A cysteine near the start of a helix, with a histidine on a neighboring loop, distinguished the site addressed on Prp, a ribosomal processing cysteine protease from Erysipelotrichaceae. The target sequence, possibly a single domain of the protein, was: MVRVNIGISGDLIQSVTVKGHACSGEYGQDLVCAGVSSIMTGALNALDILFPGQCRLRMADNCMEAAAETGNEQLQAVLRTIVIQLETMEEGFPDNIKVIRKEV

The starting design, a 66-residue minibinder with three helices, was: DSDDLPYSFLYYLGDIYEESKDPEEKKAAARLAYAHAKAMKKIDAKNGGPLTKEINEILEYFFPNN

In silico complex, binder last:
């Protein structure tokens, strides 16, 4: 299962952290992992181009993360867009991806 | 226990490249894989490049003539 943790402080998105793995042989899981990998790679690249130096951007073997380093409202709009894309995946594949919001 | 989340789209495209009998589909899969990997390596480089070797090995495994 892909797990998405949205770090929230009040109404502001502080971070989007995606963890999980492809399970060979589980139908739908490989598709969801591929989609999430594509979404998050594009998101990290977009944040780097549009808001240089305003985000902490991280990839590791089992994790992809974007964290806001500023209170920029345009940055928030892009973070909300990324969350909506991940929630769209969850709508289609509720057994393979879960989006959870946590106050930080 | 897989640790391949950031690579999952590359594996997906690699599987298409291996299984397809359509030369145009194979070509499209390879082009997308290299474009996607370029973005991955750009972000990875900002963190010291710990994933770049594996990204390149995946490309070489699935797309050896590209």
């Amino acid at each position: 299962m892909v797990r998405v943790n949205i770090g929230i402080s009040g109404d502001l998105i502080q971070s989007v952290t995606v963890k999980g793995h492809a399970c060979s042989g589980e139908y739908g899981q490989d598709l969801v992992c591929a989609g999430v990998s594509s979404i998050m790679t594009g998101a990290l690249n977009a944040l780097d181009i549009l808001f240089p130096g305003q985000c902490r951007l991280r990839m590791a073997d089992n994790c992809m993360e974007a964290a806001a380093e500023t209170g920029n409202e345009q940055l928030q709009a892009v973070l909300r867009t990324i969350v909506i894309q991940l929630e769209t995946m969850e709508e289609g594949f509720p057994d393979n991806i879960k989006v959870i919001r946590k106050e930080v | 226990d897989s640790d391949d989340l950031p690579y999952s789209f590359l594996y997906y495209l690699g599987d298409i490249y291996e299984e397809s009998k359509d030369p145009e589909e194979k070509k499209a899969a390879a082009r997308l894989a290299y474009a996607h990997a370029k973005a991955m390596k750009k972000i990875d480089a900002k963190n010291g490049g710990p994933l770049t070797k594996e990204i390149n090995e995946i490309l070489e495994y699935f797309f050896p003539n590209n």

All structures and binding effects described here, however plausible, were computed and not measured. The binder's first helix lay along target Cys33, Ala34, Ser37 and Ser38, its second crossed Thr41, Asn45 and Asp48, and its third reached Met59 and Ala60. Each variant was made from, and compared with, the best design at that point, termed the working design. Substituted residues always belong to the binder, and their contact partners to the target.

The first variant combined S8A and E54R. Ser8, in the first helix, had rested against target Cys33, while Glu54, in the third, had no persistent partner. The pair was predicted to be advantageous and was adopted as the working design. Ala8 kept the cysteine contact, Arg54 formed a salt bridge with target Asp61, and binder Tyr7 settled against the same aspartate. Reversing the charge near an acidic loop probably helped, as might alanine's preference for helices.

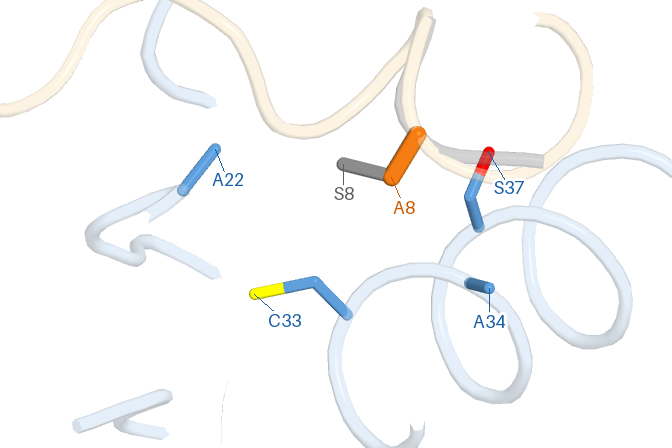
S8A beside target Ala22, Cys33, Ala34 and Ser37, with the old side chain gray, the new one orange and target residues blue. Dashes in these pictures mark polar contacts in a single prediction; the discussion ignores those that don't recur across predictions.

D44N and R54P altered a second-helix aspartate that grazed target Met59 and the arginine paired with Asp61. Predicted affinity decreased, and neither was kept. Asn44 remained marginal, Pro54 had no stable partner, and binder Tyr7 left Asp61. Loss of the salt bridge was a likely cause, together with proline's tendency to disrupt helices.

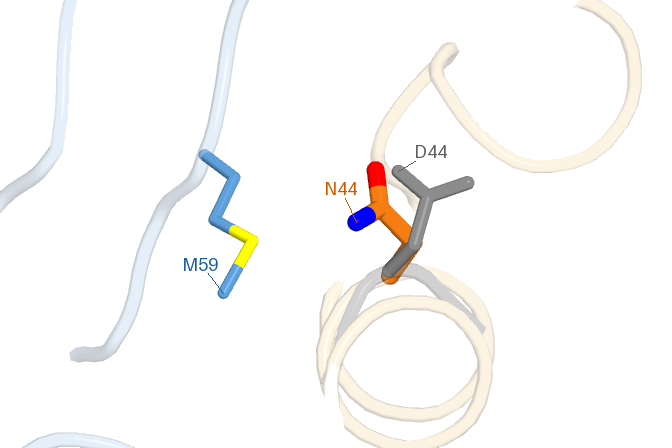
D44N near target Met59.

L5F was paired with L32M. Leu5, at the start of the first helix, had contacted target Val18, Lys19, Cys33 and Met64, whereas Leu32 lay outside the interface. This variant was a poorer predicted binder and was set aside. Phe5 extended to target Val2, Gly20 and Val36, and Met32 made no lasting contact. The broader packing did not explain the result, although a rigid ring may have fitted this hydrophobic pocket awkwardly.

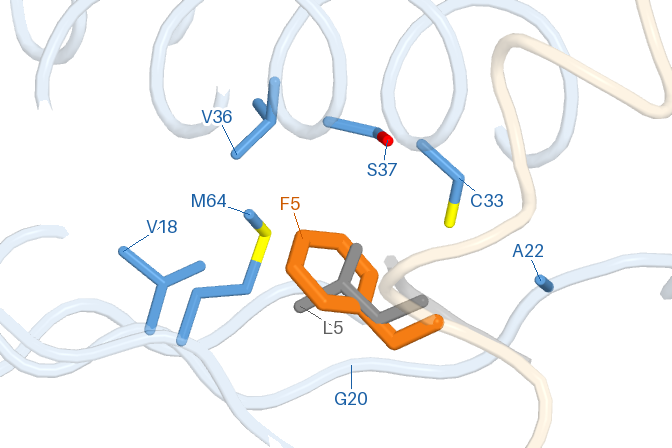
L5F among target Val18, Gly20, Ala22, Cys33, Val36, Ser37 and Met64.

D3L and L51F replaced an N-terminal loop residue lying against target Asp61 and a third-helix leucine resting on Met59 and Ala60. They were computed to be unfavorable and were dropped. Leu3 packed and formed a backbone hydrogen bond with target Ala22, and Phe51 additionally reached Asp61. However, binder Leu5 lost Met64, Ile43 lost Met59, and Asp4 approached the like-charged Asp61, changes that may have outweighed the gains.

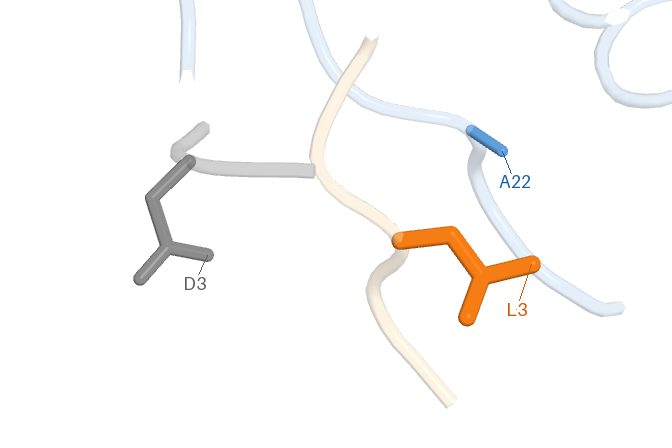
D3L near target Ala22, with the old binder laid onto the new pose.

F9Y and H36N both faced the target's cysteine-bearing helix, where Phe9 had covered Ala34 and Ser38, and His36 had touched Ser38 and hydrogen-bonded to Thr41. Predicted affinity increased, and both entered the working design. Tyr9 preserved the ring's packing and gained a hydrogen bond from its backbone to target Ser37. Asn36 only packed against Thr41, and binder Tyr12 gained contact with Leu31. A smaller neighbor may have let the first helix seat better, but the two effects were not separated.

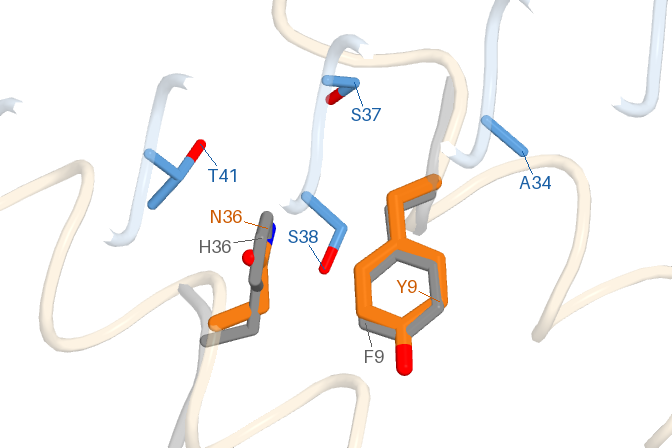
F9Y and H36N against target Ala34, Ser37, Ser38 and Thr41.

L5I, E24A and K46L were introduced together. Leu5 had contacted target Val18, Lys19 and Met64, with a backbone hydrogen bond to Asp61. In the second helix, Glu24 had no partner and Lys46 formed a salt bridge with Asp48. The combination was predicted to strengthen binding and became the working design. Ile5 packed among target Gly20, Cys33, Val36, Asn62 and Cys63, its backbone bonding to Gly20 and Ser37. Leu46 traded the salt bridge for contact with Leu57, and Ala24 stayed off the interface. A compact branched residue plausibly suited the pocket, though the new leucine contact may also have contributed.

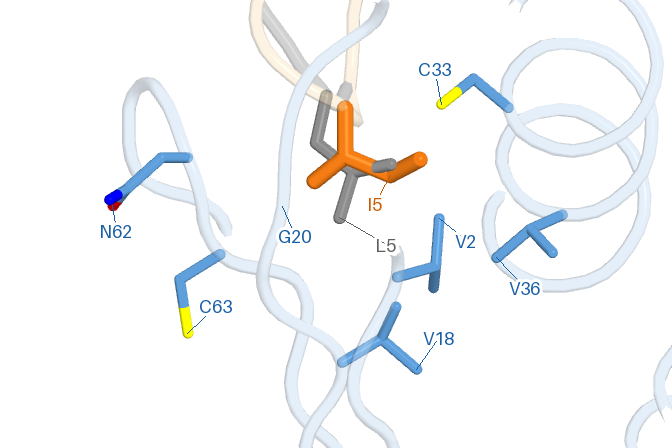
L5I among target Val2, Val18, Gly20, Cys33, Val36, Asn62 and Cys63.

Y7T and I43F changed a tyrosine hydrogen-bonded to target Asp61 and a second-helix isoleucine nestled among Leu44, Asn45, Asp48, Leu57 and Met59. The pair was predicted to be severely damaging and was discarded. Thr7 lost the aspartate and only brushed Ser37, while Phe43 lost Met59. Binder Met40 and Leu46 also lost contacts, suggesting that the ring displaced the second helix.

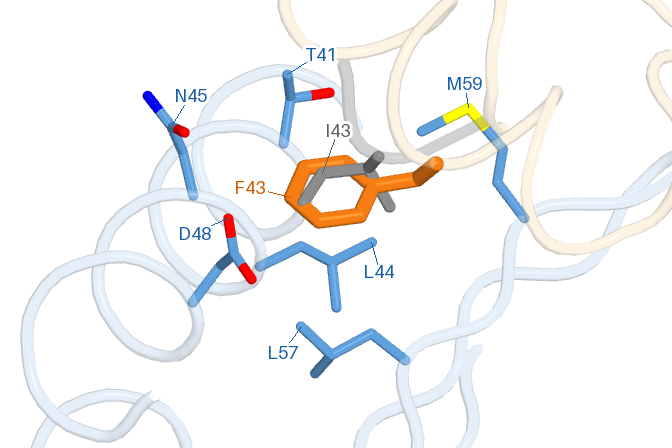
I43F amid target Thr41, Leu44, Asn45, Asp48, Leu57 and Met59.

S2Y and K42Y placed tyrosines where Ser2 had skimmed target His21 and where Lys42 had made a hydrogen bond to Asn45 and a salt bridge to Asp48. Predicted affinity fell sharply, leaving the working design unchanged. Tyr2 found no partner, and Tyr42 packed against and hydrogen-bonded to Asp48 but lost Asn45. A neutral ring was probably a poor replacement for the lysine's charge.

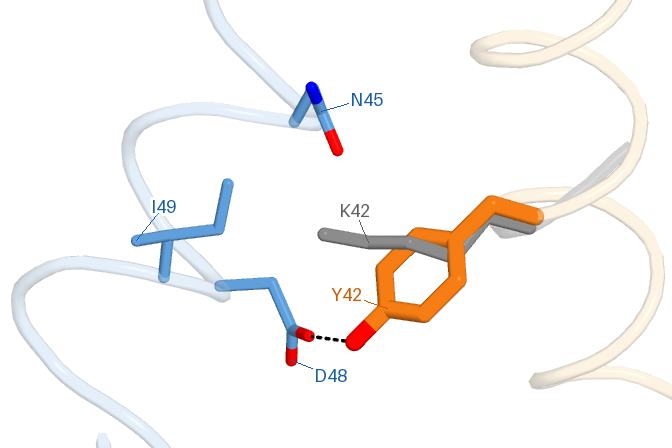
K42Y beside target Asn45, Asp48 and Ile49.

N36R, D44F and L46R all fell in the second helix, at residues that had touched target Thr41, Met59 (lightly) and Leu57, respectively. The result was a much poorer predicted binder and was not retained. Arg36 hydrogen-bonded to target Ser38, Phe44 remained peripheral, and Arg46 formed a salt bridge with Asp48. Packing on Thr41 and Leu57 was lost, and the new polar bonds, probably exposed to competing water, apparently did not compensate.

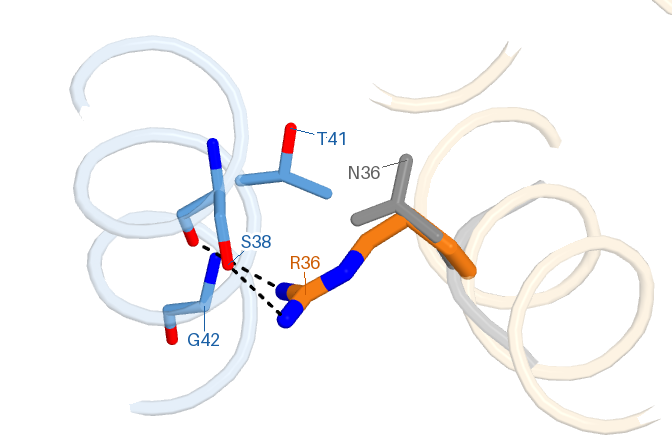
N36R near target Ser38, Thr41 and Gly42.

P6I and Y9W enlarged first-helix residues whose backbones bonded to target Ser37. Pro6 had packed against Asp61, Asn62 and Met64, and Tyr9 against Ala34 and Ser38. The substitutions were computed to be strongly unfavorable and were rejected. Trp9 reproduced the tyrosine's contacts, but Ile6 lay against Ala60 and Asp61, away from Asn62 and Met64. Binder Ile5 and Tyr7 also lost packing, so the extra bulk may have unseated this helix.

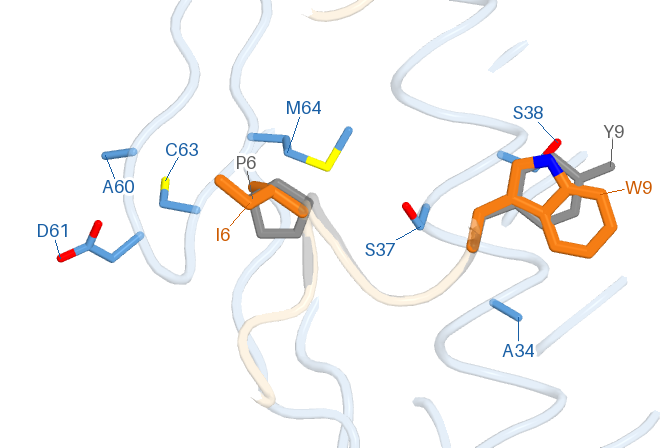
P6I and Y9W with target Ala34, Ser37, Ser38, Ala60, Asp61, Cys63 and Met64.

A39L and R54K replaced a second-helix alanine touching target Asn45 and the arginine bridging to Asp61. They were predicted to weaken binding and were not carried forward. Leu39 packed on Asn45 and bonded to it through the backbone, but binder Lys42 lost both Asn45 and Asp48, perhaps through crowding. Lys54 scarcely reached Asp61, suggesting that positive charge alone was insufficient there.

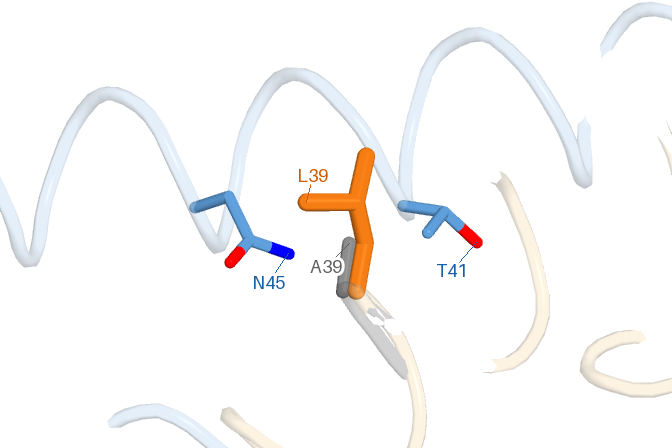
A39L next to target Thr41 and Asn45.

P6Y and I43E altered the proline against target Asp61, Asn62 and Met64 and the isoleucine against Leu44, Leu57 and Met59. Predicted affinity dropped steeply, and the working design stood. No reliable bound arrangement was obtained, so contacts could not be assigned. A carboxylate in a largely hydrophobic patch beside target Asp48 would be expected to be costly, as would a large ring in the proline's place.

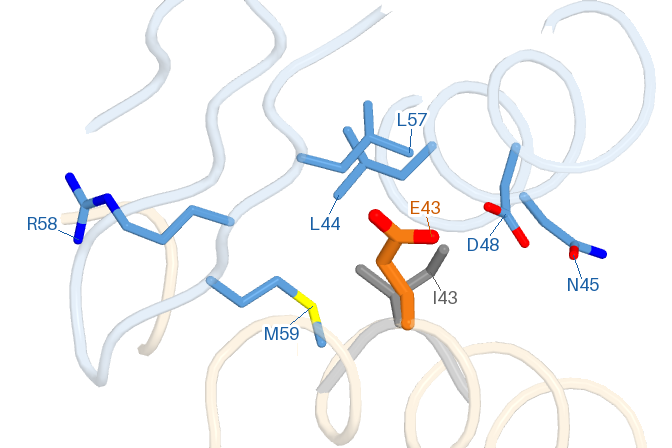
I43E with target Leu44, Asn45, Asp48, Leu57, Arg58 and Met59, the variant laid onto the earlier design's pose.

D1S, S2P and Y9A changed the N-terminal residues, which had lightly touched target Ser24 and His21, and the tyrosine covering Ala34 and Ser38. This set was predicted to weaken binding greatly and was abandoned. Ser1 and Pro2 made no stable contacts, Ala9 only skimmed the target helix, and binder Asn36 and Met40 both left Thr41. Removal of the aromatic ring was the likeliest cause, since the terminal contacts had been faint.

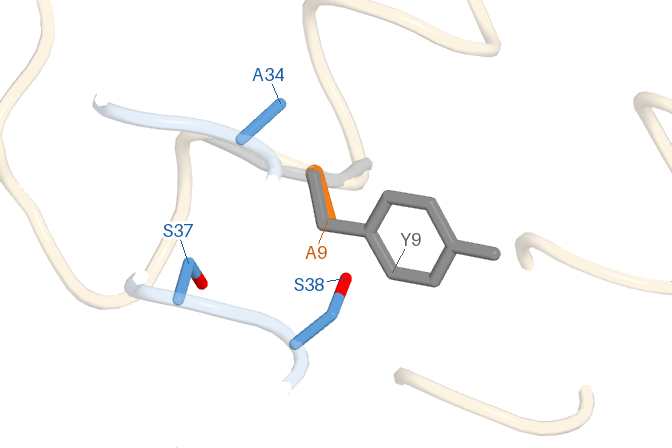
Y9A opposite target Ala34, Ser37 and Ser38.

I43P and L46W replaced the second-helix residues that shared target Leu57, with Ile43 also contacting Leu44, Asn45, Asp48 and Met59. The variant was a far poorer predicted binder and went no further. Its placement on the target was too uncertain to interpret. Proline could have distorted the helix while removing hydrophobic packing, and tryptophan may have added crowding.

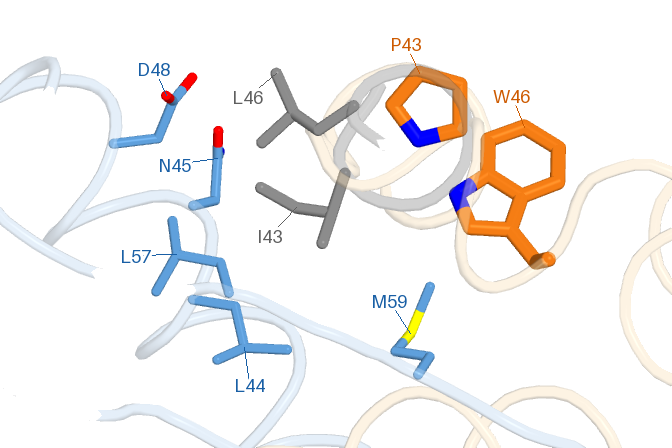
I43P and L46W with target Leu44, Asn45, Asp48, Leu57 and Met59, the variant laid onto the earlier design's pose.

Y12K, N36H and A39G involved a first-helix tyrosine lying on target Leu31 and Ala34, the asparagine on Thr41 and the alanine on Asn45. They were computed to be unfavorable and were not adopted. Lys12 kept the packing and added a salt bridge to Asp30, His36 stayed on Thr41, and Gly39 made only a backbone hydrogen bond to Asn45. Binder Met40, Lys42 and Ile43 each lost an interaction, possibly because glycine loosened their helix.

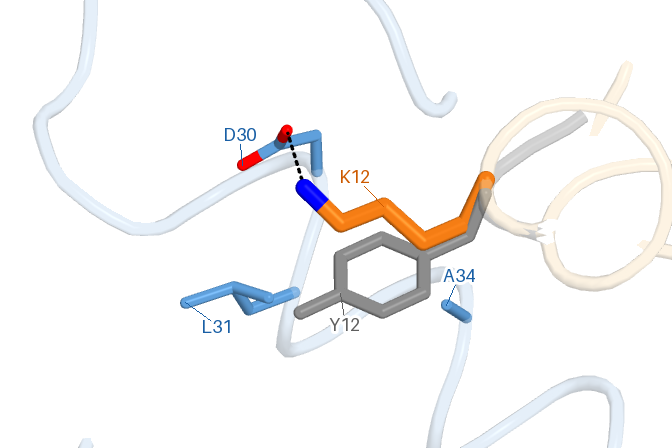
Y12K near target Asp30, Leu31 and Ala34.

I43T, D44Q and N47D changed the isoleucine in the hydrophobic patch, the aspartate at the edge of target Met59, and an asparagine hydrogen-bonded to the backbone of Leu57. Together they were predicted to be highly damaging, and none was kept. Thr43 retained only Leu44 and Met59, and Asp47 lost the hydrogen bond and merely grazed Arg58. Gln44 packed on Met59 and bonded to its backbone, which apparently could not offset the lost grip on Leu57.

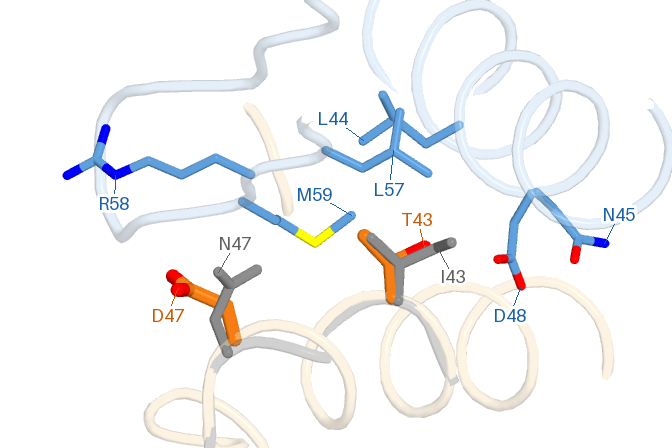
I43T and N47D with target Leu44, Asn45, Asp48, Leu57, Arg58 and Met59.

Y7H, A8L and A39T replaced residues contacting target Asp61, Cys33 and Asn45, respectively. Predicted affinity decreased substantially, and the working design was retained. His7 kept the hydrogen bond to Asp61 without the packing, Leu8 still touched Cys33, and Thr39 added Thr41. Binder Tyr9 lost its bond to Ser37, Met40 lost Thr41 and Ile43 lost Asn45, suggesting that larger residues at the alanine positions held the helices away.

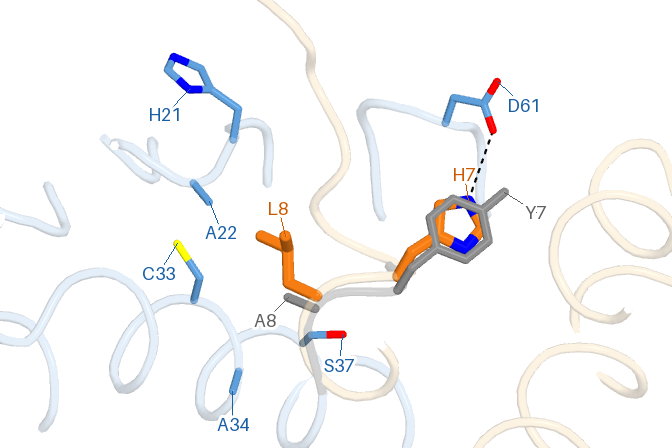
A8L and Y7H with target His21, Ala22, Cys33, Ala34, Ser37 and Asp61.

The best design overall carried L5I, S8A, F9Y, E24A, H36N, K46L and E54R. It was a far better predicted binder than the starting design, and its interface was modelled with confidence. Its sequence was: DSDDIPYAYLYYLGDIYEESKDPAEKKAAARLAYANAKAMKKIDALNGGPLTKRINEILEYFFPNN

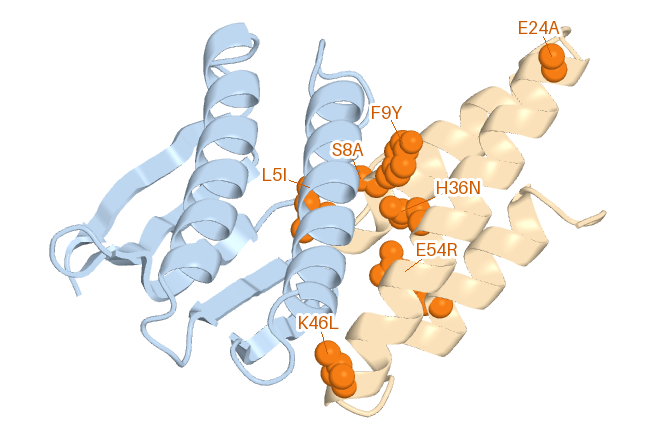
The final complex, with the target pale blue, the binder pale orange and side chains that differ from the starting design as orange spheres.

Because substitutions were always made in groups, preferences at single positions remained inferences. In the first helix, the predictions favored a compact branched residue, Ile5, between target Gly20, Cys33 and Val36, followed by Pro6 against Met64 and a small Ala8 against the cysteine. They favored tyrosines at binder positions 7, 9 and 12, covering target Asp61, the Ala34 and Ser38 surface, and Leu31, with binder backbone hydrogen bonds to Ser37. In the second helix, they favored aliphatic Ile43 and Leu46 at the patch around target Leu57, modest Asn36 and small Ala39 along the target helix, Met40 on Thr41, and the amide of Asn47 at the Leu57 backbone. Positive charge was favored where Lys42 met target Asp48 and where Arg54 met Asp61, with binder Leu51 covering Met59 and Ala60 nearby.

The predictions disfavored variants with added bulk at binder positions 5, 6, 8 or 39, loss of the ring at 9, aromatic or polar replacements of Ile43, and proline or glycine introduced into the contacting helices. New hydrogen bonds and salt bridges generally brought no predicted gain when close packing was lost elsewhere.